The surface this binder covers on its target, the DUF4258 domain-containing protein, has three main parts. One is an acidic helix, where a leucine and a threonine sit close to several carboxylates. Another is a loop with two phenylalanines on either side of a glycine. The third is a strand and the loop that follows it, where an arginine lies among small residues. The binder is a nanobody, a single antibody domain that reaches its target mainly through three loops, CDR1, CDR2 and CDR3. All the structures here are models, and the effects on binding are estimates drawn from them that no experiment has yet tested.

Target sequence: MDSPSNRSRTLSEVIPDFGFHKITIRRHAFEQMYIRRISEDDIEEIILTGKVIEQYPDDYPLPSYLICGFARARMLHVVAAFNCDAGDIIVITAYEPDDDHFVSGKTRREL

Starting binder sequence: QVQLQESGGGLVQPGGSLRLSCAASGDVSSIKLSGWYRQSPGKQRELVATINTEGITNHVYSVKGRFTISRENAKNAWYLQMNSLKPEDTGVYYCHAFLLTGERSWGQGTQVTVSS

Structure prediction before any mutation:
Amino acid sequence: MDSPSNRSRTLSEVIPDFGFHKITIRRHAFEQMYIRRISEDDIEEIILTGKVIEQYPDDYPLPSYLICGFARARMLHVVAAFNCDAGDIIVITAYEPDDDHFVSGKTRREL
Amino acid sequence: QVQLQESGGGLVQPGGSLRLSCAASGDVSSIKLSGWYRQSPGKQRELVATINTEGITNHVYSVKGRFTISRENAKNAWYLQMNSLKPEDTGVYYCHAFLLTGERSWGQGTQVTVSS
Repeated sequence: MDSPSNRSRTLSEVIPDFGFHKITIRRHAFEQMYIRRISEDDIEEIILTGKVIEQYPDDYPLPSYLICGFARARMLHVVAAFNCDAGDIIVITAYEPDDDHFVSGKTRREL
Repeated sequence: QVQLQESGGGLVQPGGSLRLSCAASGDVSSIKLSGWYRQSPGKQRELVATINTEGITNHVYSVKGRFTISRENAKNAWYLQMNSLKPEDTGVYYCHAFLLTGERSWGQGTQVTVSS
């Protein structure tokens, strides 16, 4: 019997005093979005409405977050870092989750 | 189907205040996230602020501390209180909703002009 310890939270609920100036897309993420037909509007929707399902506080150079949500009826994952000094959300990658790596798109399988 | 209608725009001097209102009708229970976007002359439309169904807000840095989004659940309405207005805030302000269906709903826009 699995019992989540806490309800899933949005990025703005996870980061204190959250705010941002812009969303910056790294080249790798932009290439993956092109291949997977993910638009910048899709990314914005996931950032604003999605739920943080994993956190990577030790990521270098910045802590990052795995965000799961829906855009245009597609379940998407967005991995993003937040630069609080500049107010940037930095998109590292984006993809549709698959059953090889996640159960129901939300719970990472053991490798 | 959700319909959104803005009001409250106008002409104001720098340093002044305005309060925008958005009234939602139709299938309002389908609204996942409420917000405001704006479009300044010669620029692309940009996010201003959002508020979710639990009242958690997000403001972009250019307005943080000056603008406050709020929500009135009983009226299916949300508001943007705009204080310390600057000429850079001039533009058409659109209320916006992300729906549970994956669709977005937009208002028609209300003009805000901050003349120096």

Residues are numbered sequentially along each chain shown, not by an antibody scheme. In the starting model, the binder's CDR1 and CDR3 meet the acidic helix. K32 forms a salt bridge with target E45, L33 packs against target L48 and T49, F98 lies across E45, L48 and T49, and R104 forms a salt bridge with target E44. CDR2 faces the phenylalanine loop and a nearby helix: N58 touches target F18, while I56 and E54 sit near target E13. Framework residues contribute too. Y61 packs along target G19, F20, H21 and G87, L47 packs on F20 and L48, and K64 hydrogen-bonds to the backbone of D17 and F18. This is the first parent sequence, and each mutant is compared with the best sequence so far.

E54H: a much worse binder, by prediction. In CDR2, the parent's E54 sits close to target E13, and two negative charges side by side should repel. Histidine removes that clash, yet the model no longer settles on a reliable pose, so there are no new contacts to read. The old contacts do not explain the drop, and the parent sequence stays.

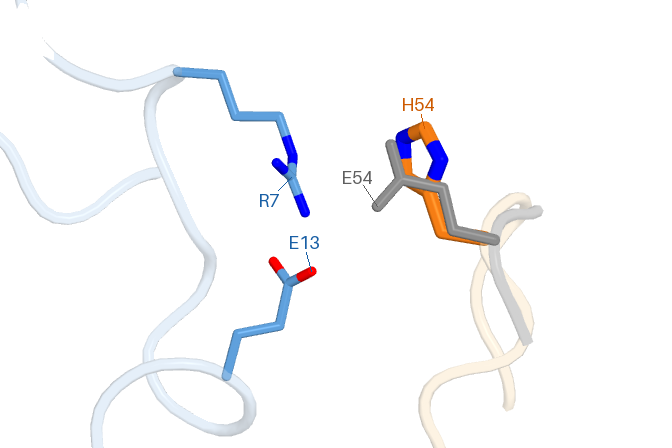
Close-up of E54H near target R7 and E13, with the old side chain in gray, the new one in orange, the target's residues in blue, and the mutant laid onto the parent's pose. These views use one predicted model apiece and draw its polar contacts as dashes; the text follows the consensus of the predictions, so the two can differ.

In silico, the affinity of the K32W, I56Y double mutant declines sharply relative to the parent sequence. K32, in CDR1, pairs with target E45 and packs on T49; I56, in CDR2, packs on E13. No dependable pose emerges for the mutant. Tryptophan cannot replace lysine's positive charge beside E45, which may contribute, but the two mutations arrive together and their effects cannot be separated. The parent sequence is kept.

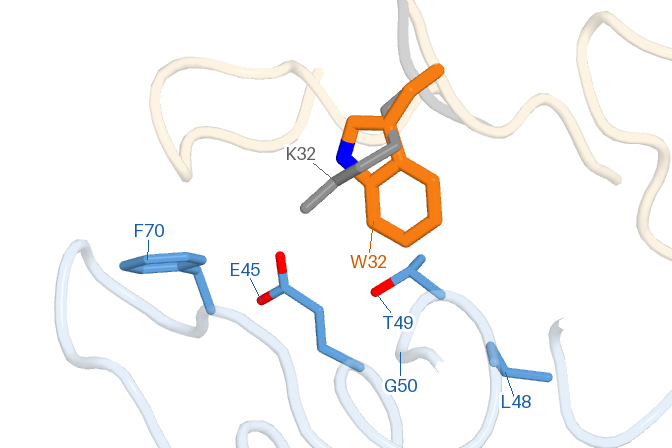
K32W, laid onto the parent's pose, with target E45, L48, T49, G50 and F70.

Introducing T50Q and F98H into the binder is predicted to decrease its affinity for the target by a large margin. T50, in CDR2, makes only marginal contact with target L48, while F98, in CDR3, covers E45, L48 and T49. The model gives no trustworthy placement for either new side chain. Histidine is smaller and more polar than phenylalanine, so some packing may be lost, though T50Q could equally be involved. The parent sequence does not change.

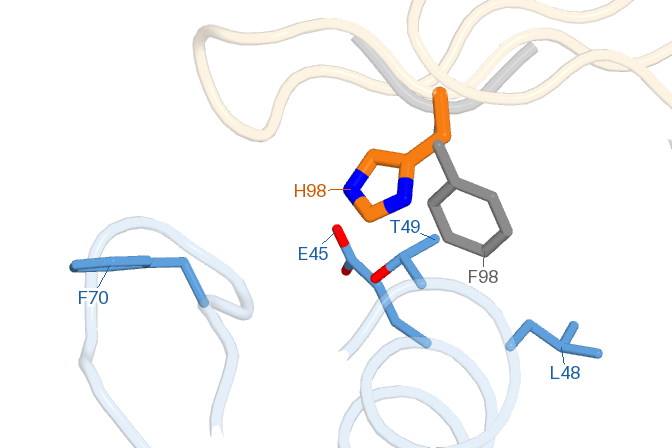
F98H, laid onto the parent's pose, with target E45, L48, T49 and F70.

What the F98S mutation does to binding, relative to the parent sequence, is improve it, according to the prediction. The broad packing of F98 on target E45, L48 and T49 gives way to a single hydrogen bond between S98 and E45. Elsewhere, K32 gains a hydrogen bond to T49, K64 a salt bridge with D17, and T101 a backbone-to-backbone hydrogen bond with A73. A small polar side chain probably suits the space beside a carboxylate better than a large aromatic ring. S98 is carried forward in the new parent sequence.

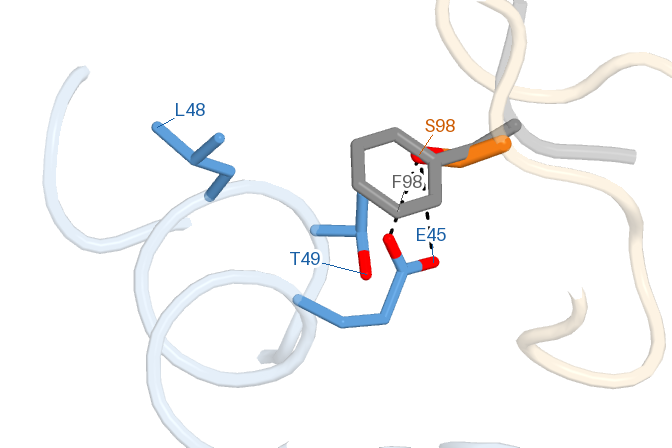
F98S beside target E45, L48 and T49.

K32D with L33F: a far worse binder, as modelled. In the parent, K32 forms a salt bridge with target E45 and also hydrogen-bonds to and packs on T49, while its neighbor L33 packs on L48 and T49. The mutant yields no pose that can be relied on. Aspartate would put a negative charge near the negative E45, a likely source of repulsion, but the share due to L33F remains unknown. Both mutations are dropped.

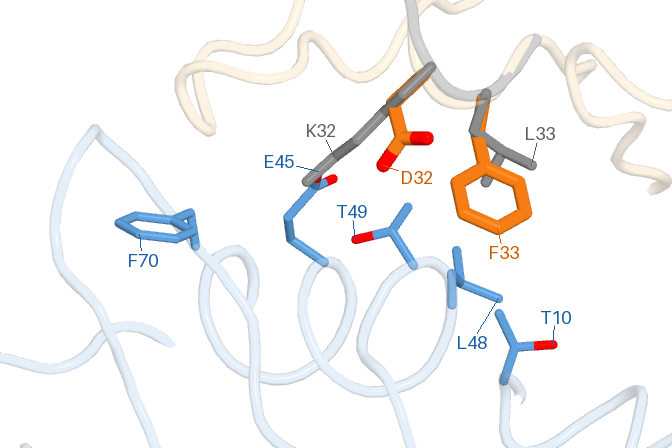
K32D and L33F, laid onto the parent's pose, with target T10, E45, L48, T49 and F70.

In silico, the affinity of the L33Y, R104K double mutant falls far below that of the parent sequence. L33 rests on target L48 and T49, and R104, in CDR3, now forms salt bridges with D41, E44 and E45. The model cannot place the mutant with confidence. Lysine keeps the positive charge of R104, so charge alone does not account for the result, and the pair cannot show which mutation matters more. The parent sequence remains in place.

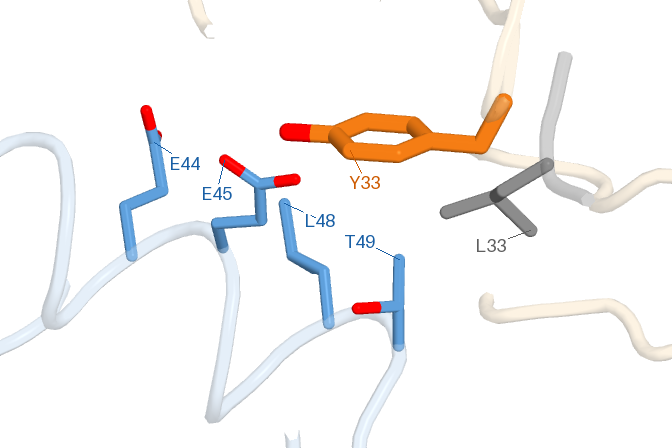
L33Y with target E44, E45, L48 and T49.

Introducing E54T and E103W into the binder is predicted to decrease its affinity for the target strongly. In this parent, E54 still sits near the like-charged E13 but also forms a salt bridge with target R7. E103, in CDR3, only grazes R72. The mutant has no well-defined pose. Threonine carries no charge and cannot keep the salt bridge with R7, which may hurt, but E103W brings a large change of its own. Neither mutation is kept.

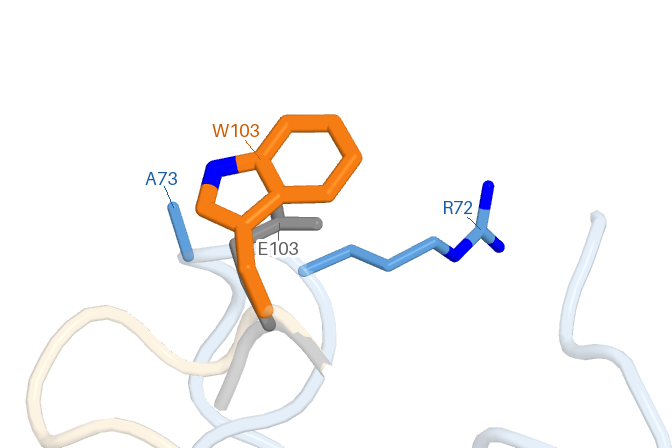
E103W, laid onto the parent's pose, with target R72 and A73.

What the G102V mutation does to binding, relative to the parent sequence, is reduce it severely, by prediction. G102 sits in CDR3, where its backbone hydrogen-bonds with the backbone of target R72. With valine there, the modelled pose is no longer reliable. Glycine has no side chain, so valine's added bulk may not fit where the two chains run this close. G102 stays in the parent sequence.

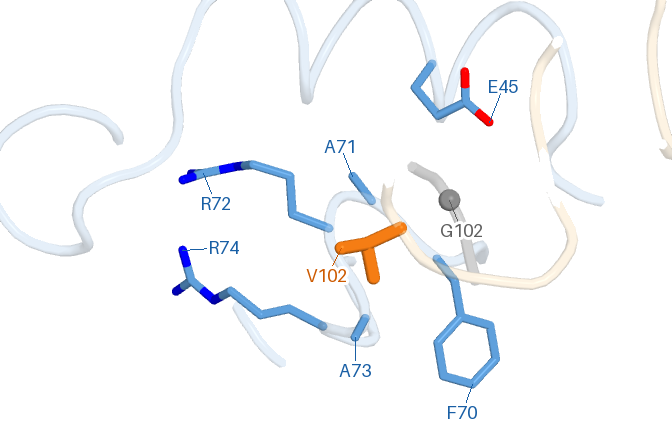
G102V, laid onto the parent's pose, with target E45, F70, A71, R72, A73 and R74.

L33W: a far worse binder, the model suggests. Here the mutant's contacts can be read, and they look richer than before: W33 packs on target E45, L48 and T49 and hydrogen-bonds to E45, where L33 only packs on L48 and T49. Y61 also gains a backbone hydrogen bond with F20, and R104 packs on D41. Against this, K32 loses its hydrogen bond to T49, and T101 loses its backbone hydrogen bond with A73. Tryptophan's size may disturb its surroundings, but the contacts do not fully explain so large a drop. L33 is retained.

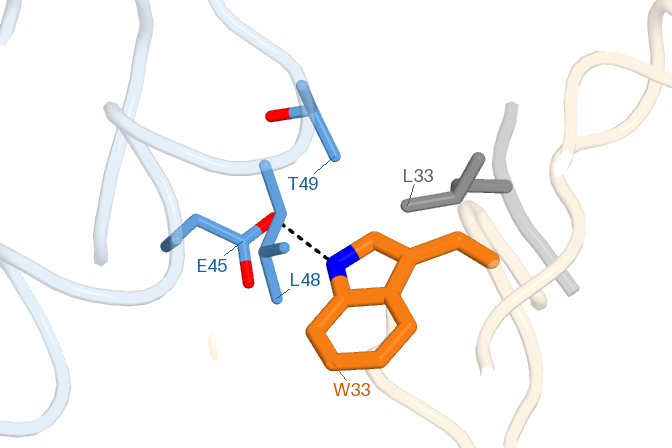
L33W with target E45, L48 and T49.

In silico, the affinity of the N58G, T101V double mutant is about on par with the parent sequence. G58 leaves only a faint contact with target F18, where N58 packs on it. V101 keeps the backbone hydrogen bond with A73 and adds packing on the same residue. K32, meanwhile, loses both its salt bridge with E45 and its hydrogen bond to T49. Small gains and losses may cancel out, though the pair does not show how much each mutation contributes. The parent sequence is unchanged.

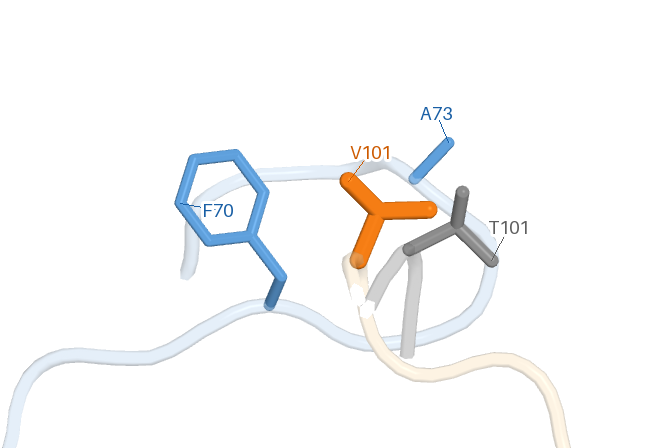
T101V with target F70 and A73.

Introducing N58Y into the binder is predicted to decrease its affinity for the target, though less drastically than many of the mutations above. Y58 touches more of the phenylalanine loop than N58 does: it packs on target F18, G19 and F20 and hydrogen-bonds to the backbone of F20. In exchange, L47 no longer packs on F20, and K64 loses its salt bridge with D17. Tyrosine's bulk may gain local contact at its neighbors' expense. N58 stays.

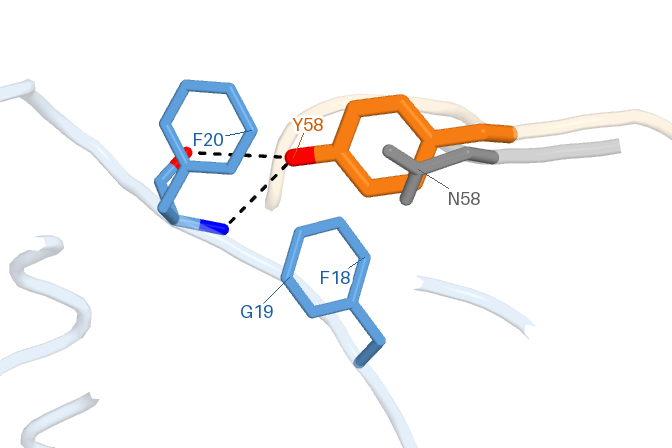
N58Y with target F18, G19 and F20.

What the L33K mutation does to binding, relative to the parent sequence, is reduce it greatly, by prediction. L33 lies against target L48 and T49, and the lysine mutant has no confidently modelled pose. A charged side chain is a poor match for the nonpolar surface of L48, which probably matters here even with acidic residues close by. The parent sequence keeps L33.

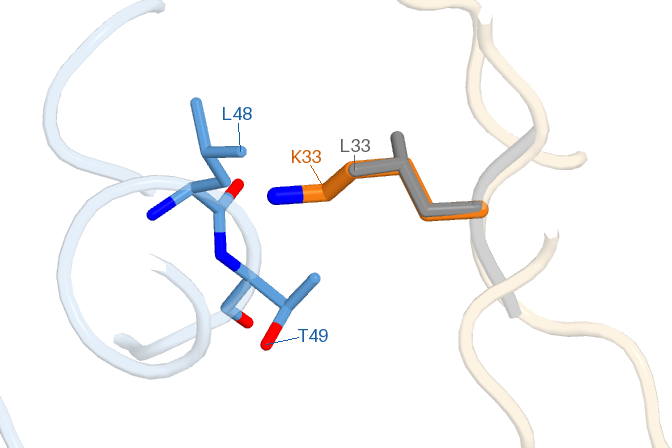
L33K, laid onto the parent's pose, with target L48 and T49.

R104L: a much worse binder, by computed estimate. R104 reaches target D41, E44 and E45 through salt bridges, and with leucine there the model finds no secure pose. Because this mutation is made alone, the predicted loss can be traced to position 104. Leucine cannot form salt bridges, so it likely leaves this acidic cluster without a partner. R104 remains in the parent sequence.

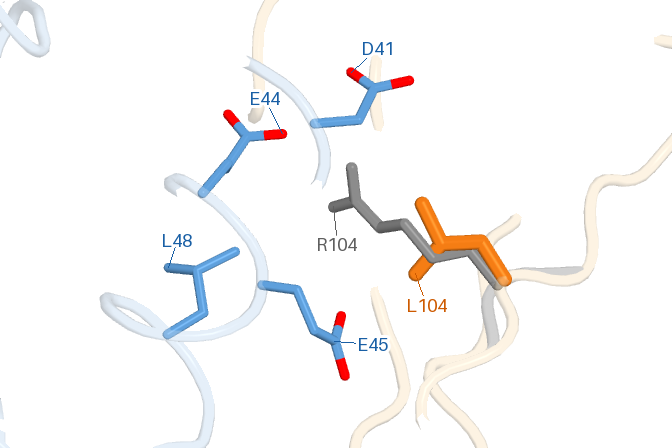
R104L, laid onto the parent's pose, with target D41, E44, E45 and L48.

In silico, the affinity of the K32Q, E103L double mutant improves over the parent sequence. Q32 still packs on target T49 but gives up lysine's salt bridge with E45 and hydrogen bond to T49. L103 packs on R72, which E103 only grazes. The added packing may outweigh the lost charge pairing, but the mutations come together, so neither can claim the gain. Q32 and L103 both join S98 in the new parent sequence.

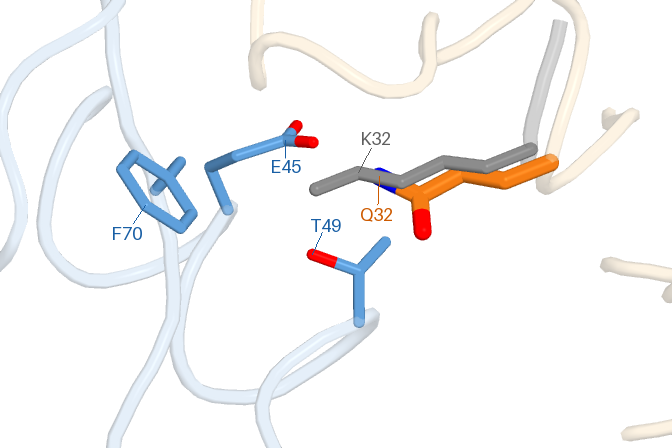
K32Q with target E45, T49 and F70.

Introducing N58Y and S98A into the binder is predicted to decrease its affinity for the target by a wide margin. In the parent, N58 packs on target F18 and S98 hydrogen-bonds to E45. The mutant's pose is too uncertain to interpret. Alanine cannot form the side-chain hydrogen bond that serine makes, a plausible part of the loss, but N58Y is present as well. Both mutations are set aside.

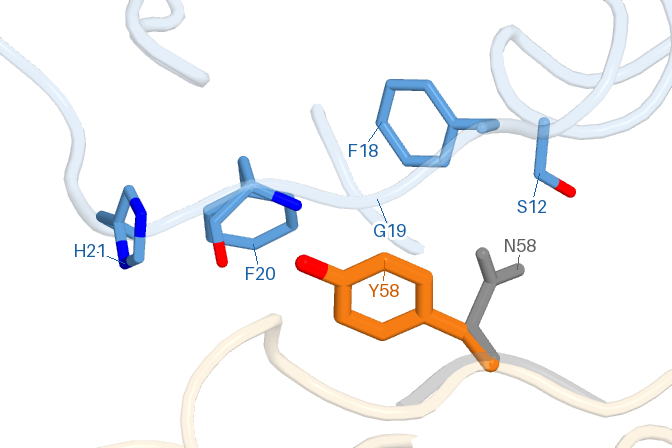
N58Y, laid onto the parent's pose, with target S12, F18, G19, F20 and H21.

What the S98A mutation does to binding, relative to the parent sequence, is again reduce it sharply, by prediction. This time nothing else changes. Serine and alanine are close in size, and the main difference is the hydroxyl group that lets S98 hydrogen-bond to target E45. Losing that bond is the likeliest reason for the drop, although the mutant gives no reliable pose to confirm it. S98 is retained.

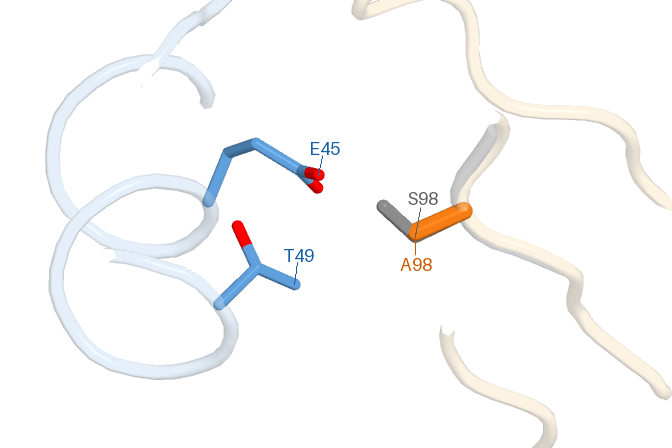
S98A, laid onto the parent's pose, with target E45 and T49.

G102V with R104D: a far worse binder, as predicted. G102 pairs through its backbone with target R72, and R104 now forms salt bridges with E44 and E45. No believable pose comes out of the model. Aspartate reverses the charge facing the two glutamates, so repulsion probably adds to whatever harm valine does at position 102. The parent sequence carries on as before.

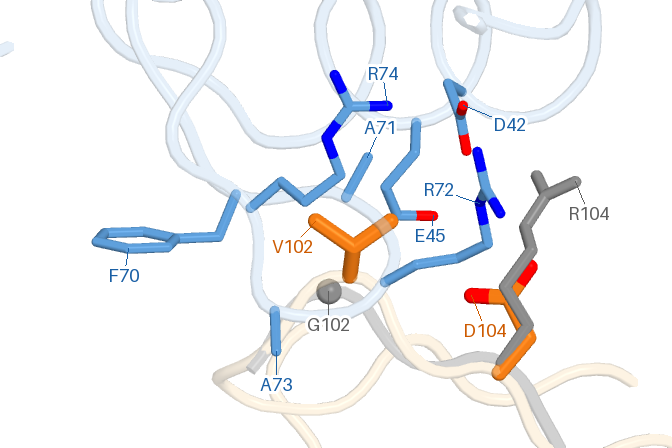
G102V and R104D, laid onto the parent's pose, with target D42, E45, F70, A71, R72, A73 and R74.

In silico, the affinity of the N58L mutant improves greatly over the parent sequence. L58 packs on both target F18 and F20, while N58 touches only F18. Other contacts appear as well: N52 hydrogen-bonds to E13, I56 packs on S12, and Y61 gains a backbone hydrogen bond with F20. A nonpolar side chain of moderate size is a natural partner for two phenylalanines, which probably explains much of the gain. L58 enters the parent sequence.

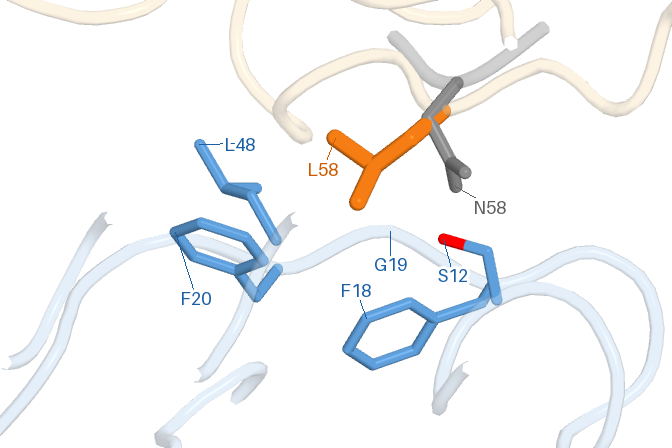
N58L with target S12, F18, G19, F20 and L48.

Introducing L103F and R104L into the binder is predicted to decrease its affinity for the target severely. L103 packs on target R72, and R104 holds E44 and E45 through salt bridges. The mutant's pose cannot be trusted. Leucine at position 104 again removes the positive charge facing the acidic helix, a likely cause, while the effect of L103F on its own stays unknown. Neither mutation is adopted.

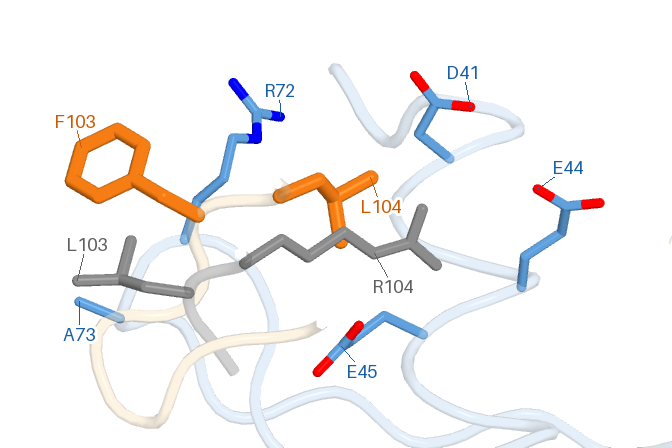
R104L and L103F with target D41, E44, E45, R72 and A73.

The best sequence overall is therefore the N58L mutant, which also carries K32Q, F98S and E103L. It is predicted to bind far better than the starting sequence, and its interface is modelled with confidence.

Final binder sequence: QVQLQESGGGLVQPGGSLRLSCAASGDVSSIQLSGWYRQSPGKQRELVATINTEGITLHVYSVKGRFTISRENAKNAWYLQMNSLKPEDTGVYYCHASLLTGLRSWGQGTQVTVSS

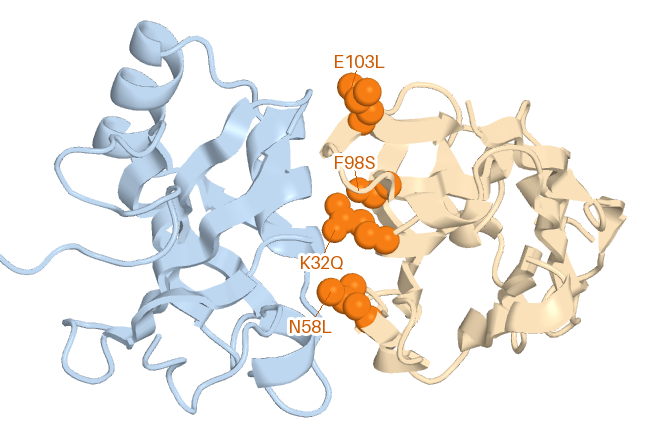
The whole final complex, with the target in pale blue, the binder in pale orange, and the side chains that differ from the start shown as orange spheres.

For this target, the predictions favor a binder that answers each part of the surface with its own chemistry. Facing the acidic helix, position 104 favors arginine: leucine alone is predicted to be very costly, and lysine and aspartate also fare badly, though only alongside other mutations. Position 98 favors serine, small and able to hydrogen-bond to target E45. Alanine loses that bond, and the original phenylalanine is predicted to be weaker. Position 33 favors leucine against L48 and T49. Tryptophan and lysine each fail there on their own, so extra contacts or an added charge are no guarantee of a gain.

Against the phenylalanine loop, position 58 favors leucine, which reaches both F18 and F20. Tyrosine touches more of the loop, yet is predicted to bind less well than asparagine. Y61, L47 and K64 support this region from the framework, though no mutation tests them directly. Along the strand and the loop after it, position 102 favors glycine, whose backbone pairs with that of R72, and valine is best avoided.

Some lessons stay tentative. Glutamine at 32 and leucine at 103 are favored as a pair, with no way to divide the credit. Replacing E54 does not help in either mutant that tries it, even though E54 sits near the like-charged E13, but only histidine is tested alone. Overall, the predictions favor keeping a positive charge at the acidic helix, a compact nonpolar side chain between the phenylalanines, and little bulk where the two backbones meet.